Substitutions in a nanobody against an ArsR regulatory protein

The target is an ArsR regulatory protein from Actinomycetota: MQPAAETARAVGDPNRLRIAAALLDGDELCVCDTAWVVGASQALVSHHLRQLRGAGVVTSRKDGRMVMYRLSERGRAVLSVLFNLEAEPVSEGADRV

The starting nanobody, numbered sequentially along its chain, is: QWQLVESGGGLVQAGGSLRLSCTASGFIFEELFMGWYRQTAGNEREWVALIVGDDYTRYADSVKGRFTISRDNAKNTVYLQMNSLKPEDTAVYYCTAYTFTDDGDVIQYWGQGTPVTVSS

Here is the predicted structure of the unmutated complex.
Amino acid sequence: MQPAAETARAVGDPNRLRIAAALLDGDELCVCDTAWVVGASQALVSHHLRQLRGAGVVTSRKDGRMVMYRLSERGRAVLSVLFNLEAEPVSEGADRV
Amino acid sequence: QWQLVESGGGLVQAGGSLRLSCTASGFIFEELFMGWYRQTAGNEREWVALIVGDDYTRYADSVKGRFTISRDNAKNTVYLQMNSLKPEDTAVYYCTAYTFTDDGDVIQYWGQGTPVTVSS
């Protein structure tokens, strides 16, 4: 079983893809900030973030009363490949050794 | 050492079909994201298709509905079935593979290319 394949399938849903994209630049976001960025309700975003966490796309941590979400290392790498396919031909990820 | 070896290119009339193959060695094949790019003379390579695992596939808009990517893990091989070919599909087609390091970096590997010419 290939964990990267599970990540790719999870972001096949348009809402989950938009939510994952909001996290791509390395920042952590709570549900409310994520909802603001993607233009969706907090209930919808919270539902999808839990599904993304279950699929290993995101991780979470508590910061006081808030739950903060970020892309897992696997999630970041996969999304970097998926989002750079059409926008820039070639060389999406060989930036470090 | 690793290799990506393309085959199946050639000359075909518009409306025809070709199947490209790419055999990978020196990798844990099941872990690869694999895909195809193509390049016309004087231009940068452009993405064509991607396959992840057995059934997650993505295609460039210009080839959707005409091209199908698939893989055979037993043969360490990825295929690009190209149907309804058009002269604008003329290019050198490159197989590519992506691996992911433990720290989340991506390394992209390229084959040598197989030329495809679609005559009108």

All structures and outcomes here are computed predictions, with no experimental confirmation.

Does the nanobody bind better with V52I/D102H/Q108R? Its V52 rests on target A5, D102 has no steady partner, and Q108 grazes the target's tail around V90 to A94. Yes, predicted binding improves, and all three are kept. The pose shifts: I52 meets target A4, H102 brushes target E73, and R108 gains a salt bridge and backbone hydrogen bond with target D95 while lying against V97. Securing the tail plausibly helps, though no substitution is isolated.

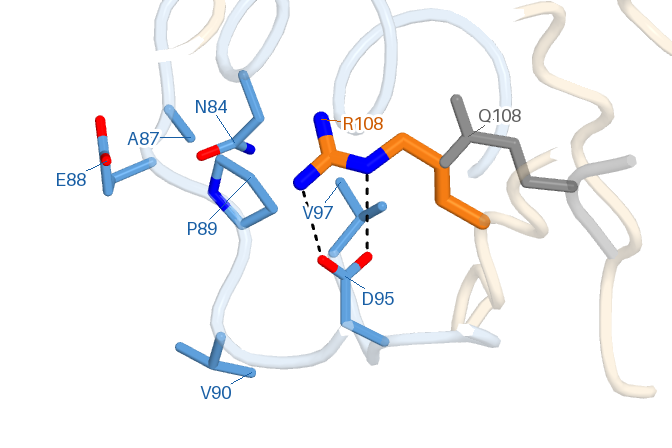
Q108R near target D95 and V97, with the old side chain gray, the new one orange and target residues blue. These views use one predicted model apiece and draw its polar contacts as dashes; the text follows the consensus of the predictions, so the two can differ.

Does D55G/H102D/G104N at least match the best design so far? Binder D55 forms a salt bridge with target R9, while H102 and G104 skim the target helix bearing E73 and A77. No, it is predicted to fall short. N104 reaches target E73, but glycine cannot supply the salt bridge, a likely cost.

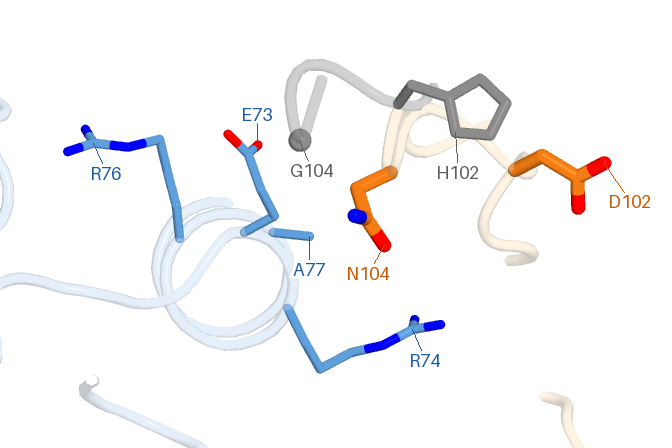
G104N and H102D beside target E73, R76 and A77.

Does R58Y/I107L/R108F lose affinity? Binder R58 grazes target L82, I107 lies against target R96, and R108 holds target D95 and V97. Yes, predicted affinity drops sharply. In a shifted pose, Y58 settles on target L82 and L107 loosens from R96. F108 meets target P89 and keeps the backbone bond, but its uncharged ring cannot replace the salt bridge, which probably matters.

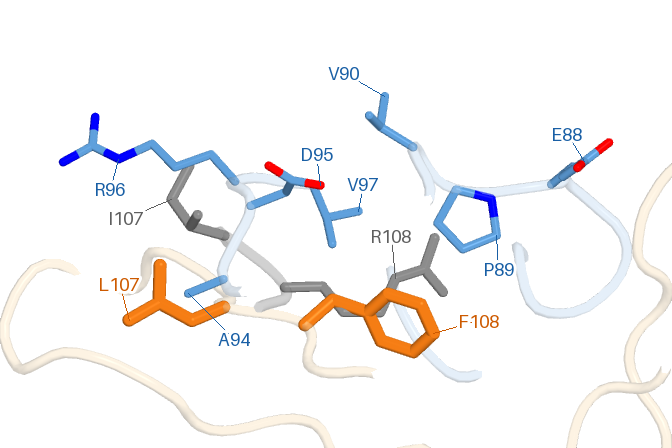
R108F and I107L near target P89, D95 and R96.

Could R108L alone weaken the interaction, given the arginine's contacts with target D95 and V97? Yes, it is expected to. Leucine only brushes target G93 and A94, losing both salt bridge and backbone bond. Hydrophobic bulk seems a poor substitute for a long, positive side chain here.

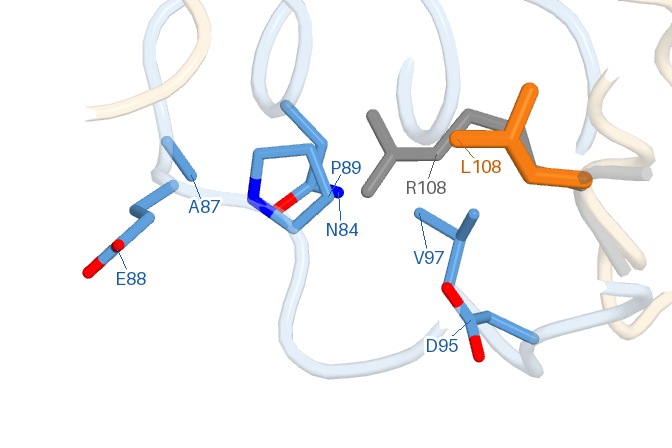
R108L near target P89, D95 and V97.

Is binding better with D54N/T101D/D103L? Binder D54 and T101 have no steady partners, and D103 grazes target R76. Yes, the prediction improves, and all three carry forward. N54 remains free, D101 and L103 lightly touch target E73, and binder F100 gains target R74. These small changes do not clearly explain the gain.

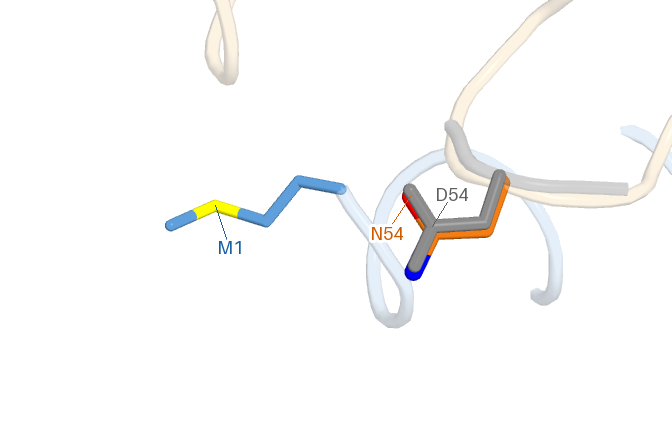
D54N with target M1.

Does F100L/L103D/R108Q hold its own against the best design so far? Binder F100 covers target E73, R74 and A77, L103 skims that helix, and R108 pairs with target D95. No, its predicted binding is weaker. L100 loses target R74, D103 has no steady contact, and Q108 retains only the backbone bond. The lost ring and lost positive charge may both contribute.

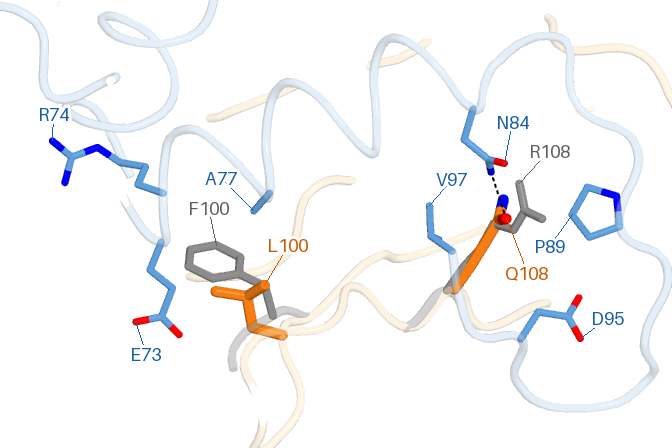
R108Q and F100L with target E73, R74, A77 and D95.

Is affinity lost with Y56F/L103G/G104N? Binder Y56 sits against target A5, A8 and R9, while L103 and G104 brush target E73 and R76. Yes, computed affinity falls. F56 keeps the tyrosine's partners, but G103 and N104 disengage, and binder F100 and V106 lose some packing. That points tentatively to a changed CDR3 loop.

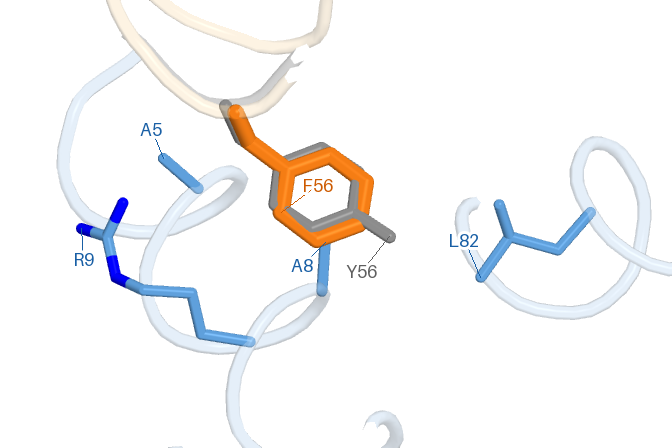
Y56F beside target A5, A8 and R9.

Could D101K/V106I/R108L weaken binding? Binder D101 grazes target E73 and R108 holds target D95; V106 nestles among target A77, V81 and V97, bonding to the backbone of V97. Yes, a large loss is predicted. K101 has no steady partner, I106 lies on target S80 and V81, and L108 moves to target P89. Both positions lose their backbone bonds to the tail, which probably explains much of the drop.

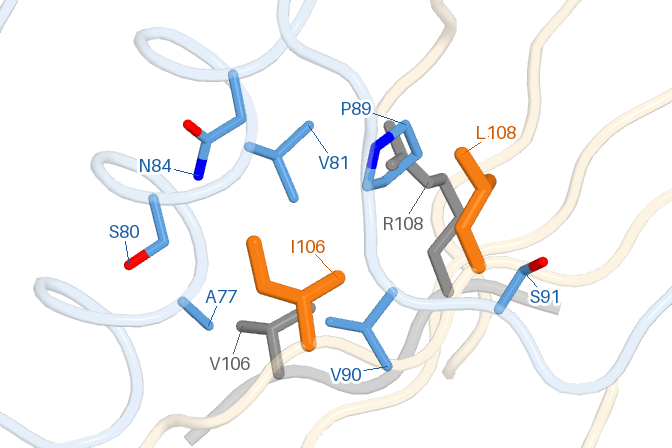
V106I and R108L near target S80, V81 and P89.

Does I52F/G104H/V106L improve binding? Binder I52 touches target A4 and A8, G104 skims the helix around target R76, and V106 links that helix to the tail. No, it is predicted to be far worse. F52 reaches target A8, V78, V81 and L82, H104 disengages, and L106 keeps its backbone bond but loses target V81. The larger side chains may fit poorly despite the new contacts.

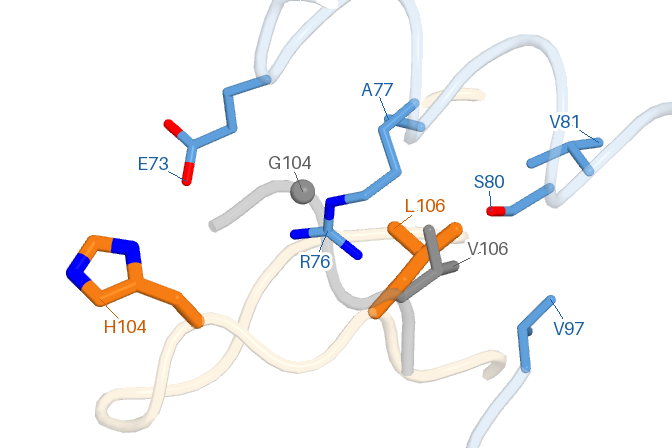
V106L and G104H near target A77, V81 and V97.

Is Y98M at least as good as the best design so far? The binder's tyrosine lies against both target V81 and V97. No, the prediction falls far short. Methionine keeps only V81, and the salt bridge from binder R108 to target D95 disappears too. The ring apparently helps hold the target's tail beside its helix.

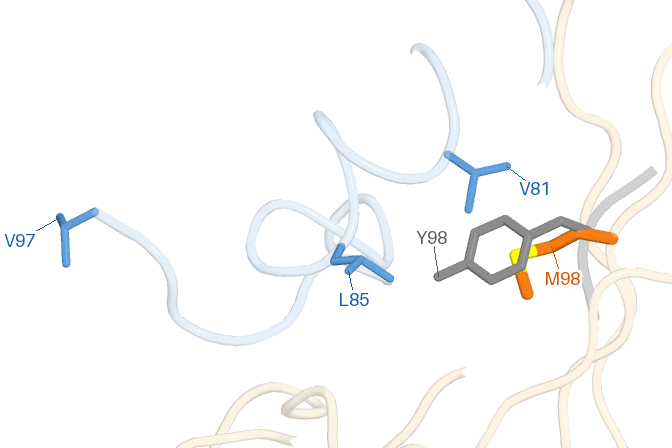
Y98M with target V81, L85 and V97.

Does E30V cost any affinity? This CDR1 glutamate has no steady contact with the target. No, predicted affinity is about the same. Valine merely grazes target M1, suggesting a peripheral position, and the substitution is not kept.

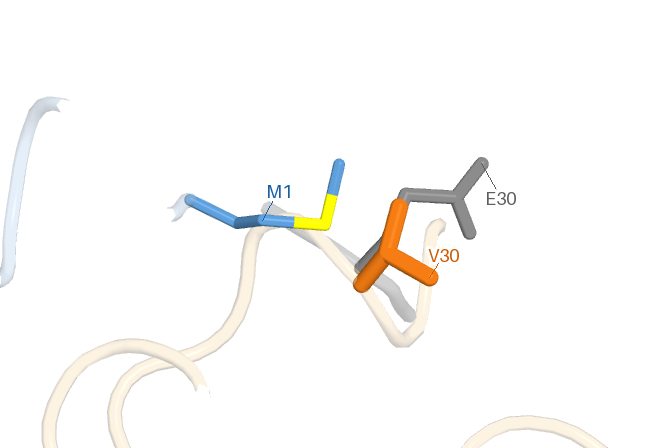
E30V beside target M1.

Might D55S/F100V/R108P weaken the interaction? Binder D55 and R108 form salt bridges with target R9 and D95, and F100 covers target E73, R74 and A77. Yes, it is expected to weaken greatly. The complex is too uncertain for contacts to be read. Removing both charges and a ring could be responsible, and proline also cannot donate a backbone hydrogen bond.

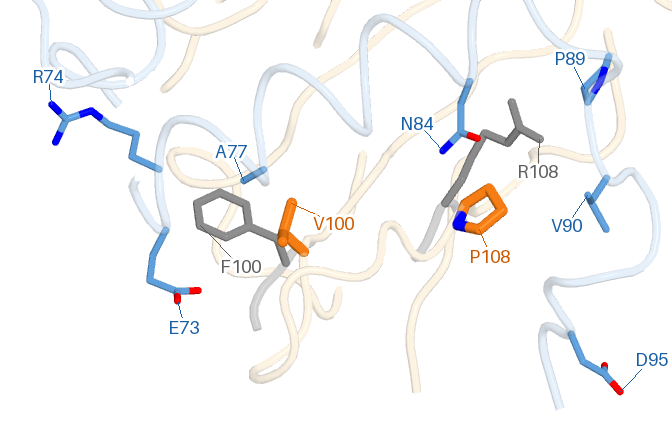
R108P and F100V with target E73, R74, A77 and D95.

Does the nanobody bind better with Y98T, which replaces the ring spanning target V81 and V97? No, modelled binding is much worse. Threonine scarcely reaches V81, and a new salt bridge from binder D101 to target R96 does not compensate. As with methionine, the likely problem is failure to span helix and tail.

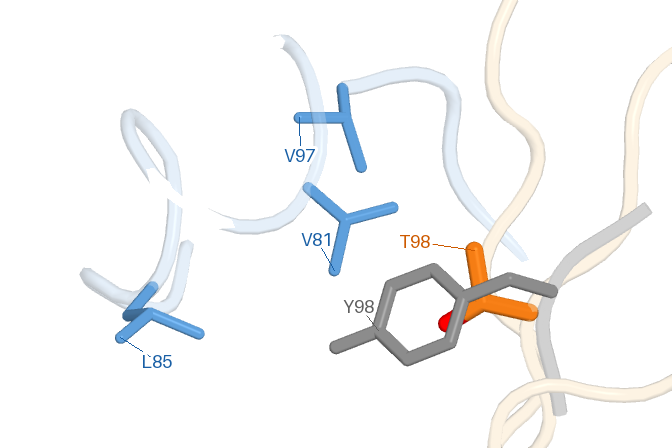
Y98T with target V81, L85 and V97.

Can G53F/D55E/Y56W equal the best design so far? Binder G53 grazes target A5, D55 pairs with target R9, and Y56 rests on target A5, A8 and R9. No, it is predicted to fall far below it. F53 finds target A4 and R74, E55 trades the salt bridge for target A5, and W56 touches target A8 and L82. Enlarging all three may upset the fit of CDR2.

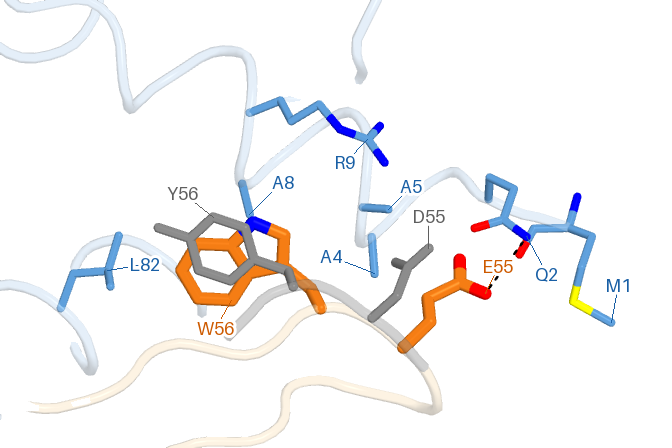
Y56W and D55E near target A5, A8, R9 and L82.

Does F100Y lose affinity? The binder's phenylalanine lies across target E73, R74 and A77. No, it gains predicted affinity and is kept. Tyrosine has the same partners, so the contacts do not explain the gain. Its hydroxyl may suit the charged surroundings while the ring preserves the packing.

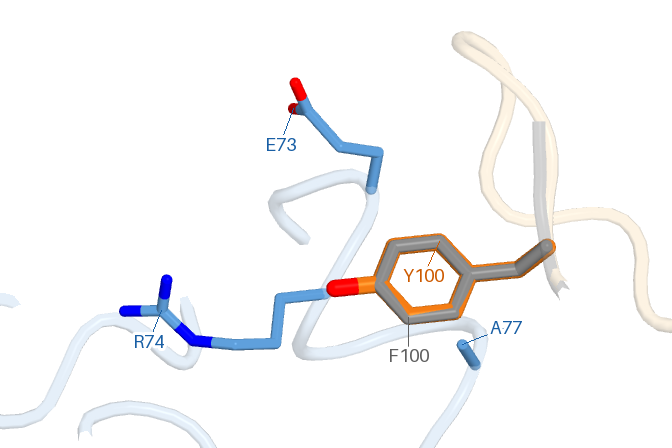
F100Y against target E73, R74 and A77.

Could N54H/R58M/Y100F weaken binding? Binder N54 now touches target Q2, R58 grazes target L82, and Y100 covers target E73, R74 and A77. Yes, the predicted loss is large. H54 leaves Q2, M58 settles against L82, and F100 keeps the same partners. Undoing the tyrosine probably accounts for part of the loss, but the other two substitutions cannot be separated.

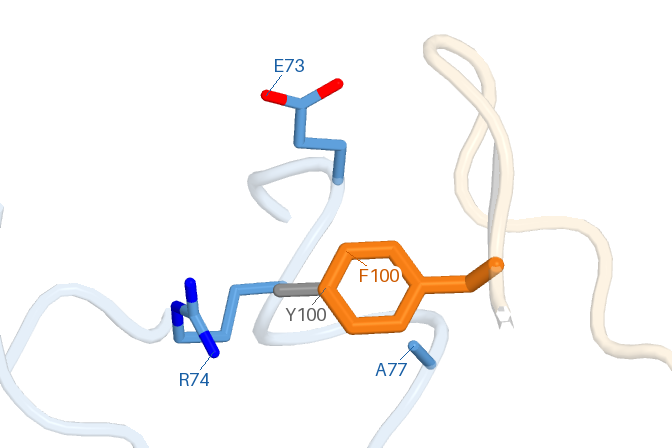
Y100F against target E73, R74 and A77.

Is binding stronger with Y98M/V106D/R108N? Binder Y98 and V106 both touch target V81 and V97, and R108 pairs with target D95. No, it is predicted to be far weaker, and no reliable binding arrangement emerges. Y98M is already costly alone; placing a charge in a hydrophobic patch and removing the arginine probably add to the damage.

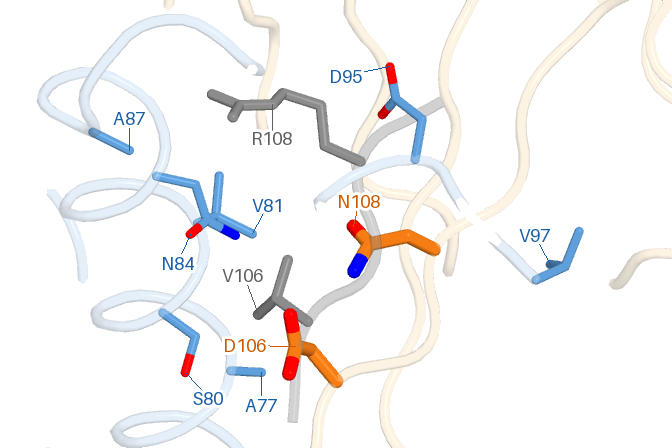
V106D and R108N with target A77, V81, D95 and V97.

The best design overall carries V52I/D54N/F100Y/T101D/D102H/D103L/Q108R. Its interface is modelled with confidence, and it is predicted to bind far better than the start: QWQLVESGGGLVQAGGSLRLSCTASGFIFEELFMGWYRQTAGNEREWVALIIGNDYTRYADSVKGRFTISRDNAKNTVYLQMNSLKPEDTAVYYCTAYTYDHLGDVIRYWGQGTPVTVSS

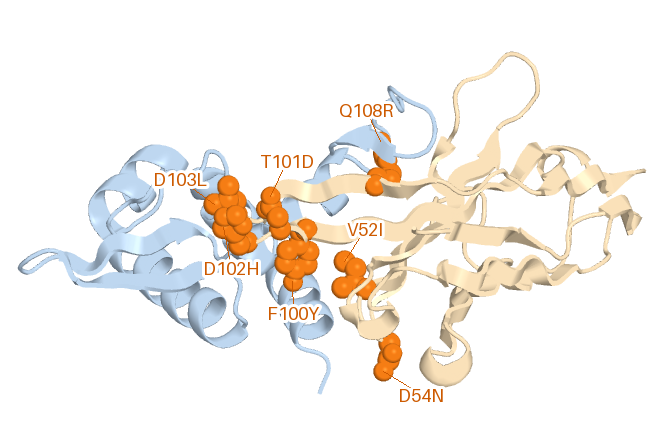
The final complex, with the target pale blue, the binder pale orange and side chains that differ from the start as orange spheres.

What, then, does this target want? The predictions favor a CDR3 that holds the target's helix and tail together. Binder position 98 prefers tyrosine, spanning target V81 and V97, and position 108 prefers arginine, pairing with target D95. At binder position 100, tyrosine outdoes phenylalanine against target E73, R74 and A77. Single substitutions support each of these preferences.

With less certainty, since the evidence comes from combined substitutions, the predictions favor a compact valine at binder position 106, isoleucine at 52, and aspartate at 55 facing target R9, with Y56 alongside. Binder F33, W47 and L50 cover the hydrophobic surface around target V81 and L85, and W110 hydrogen-bonds to the tail, though none of these is varied.

The predictions argue against removing the ring at binder position 98, giving up either salt bridge, disturbing the backbone pairing with the tail, or crowding CDR2 with larger aromatic side chains, even when those make new contacts.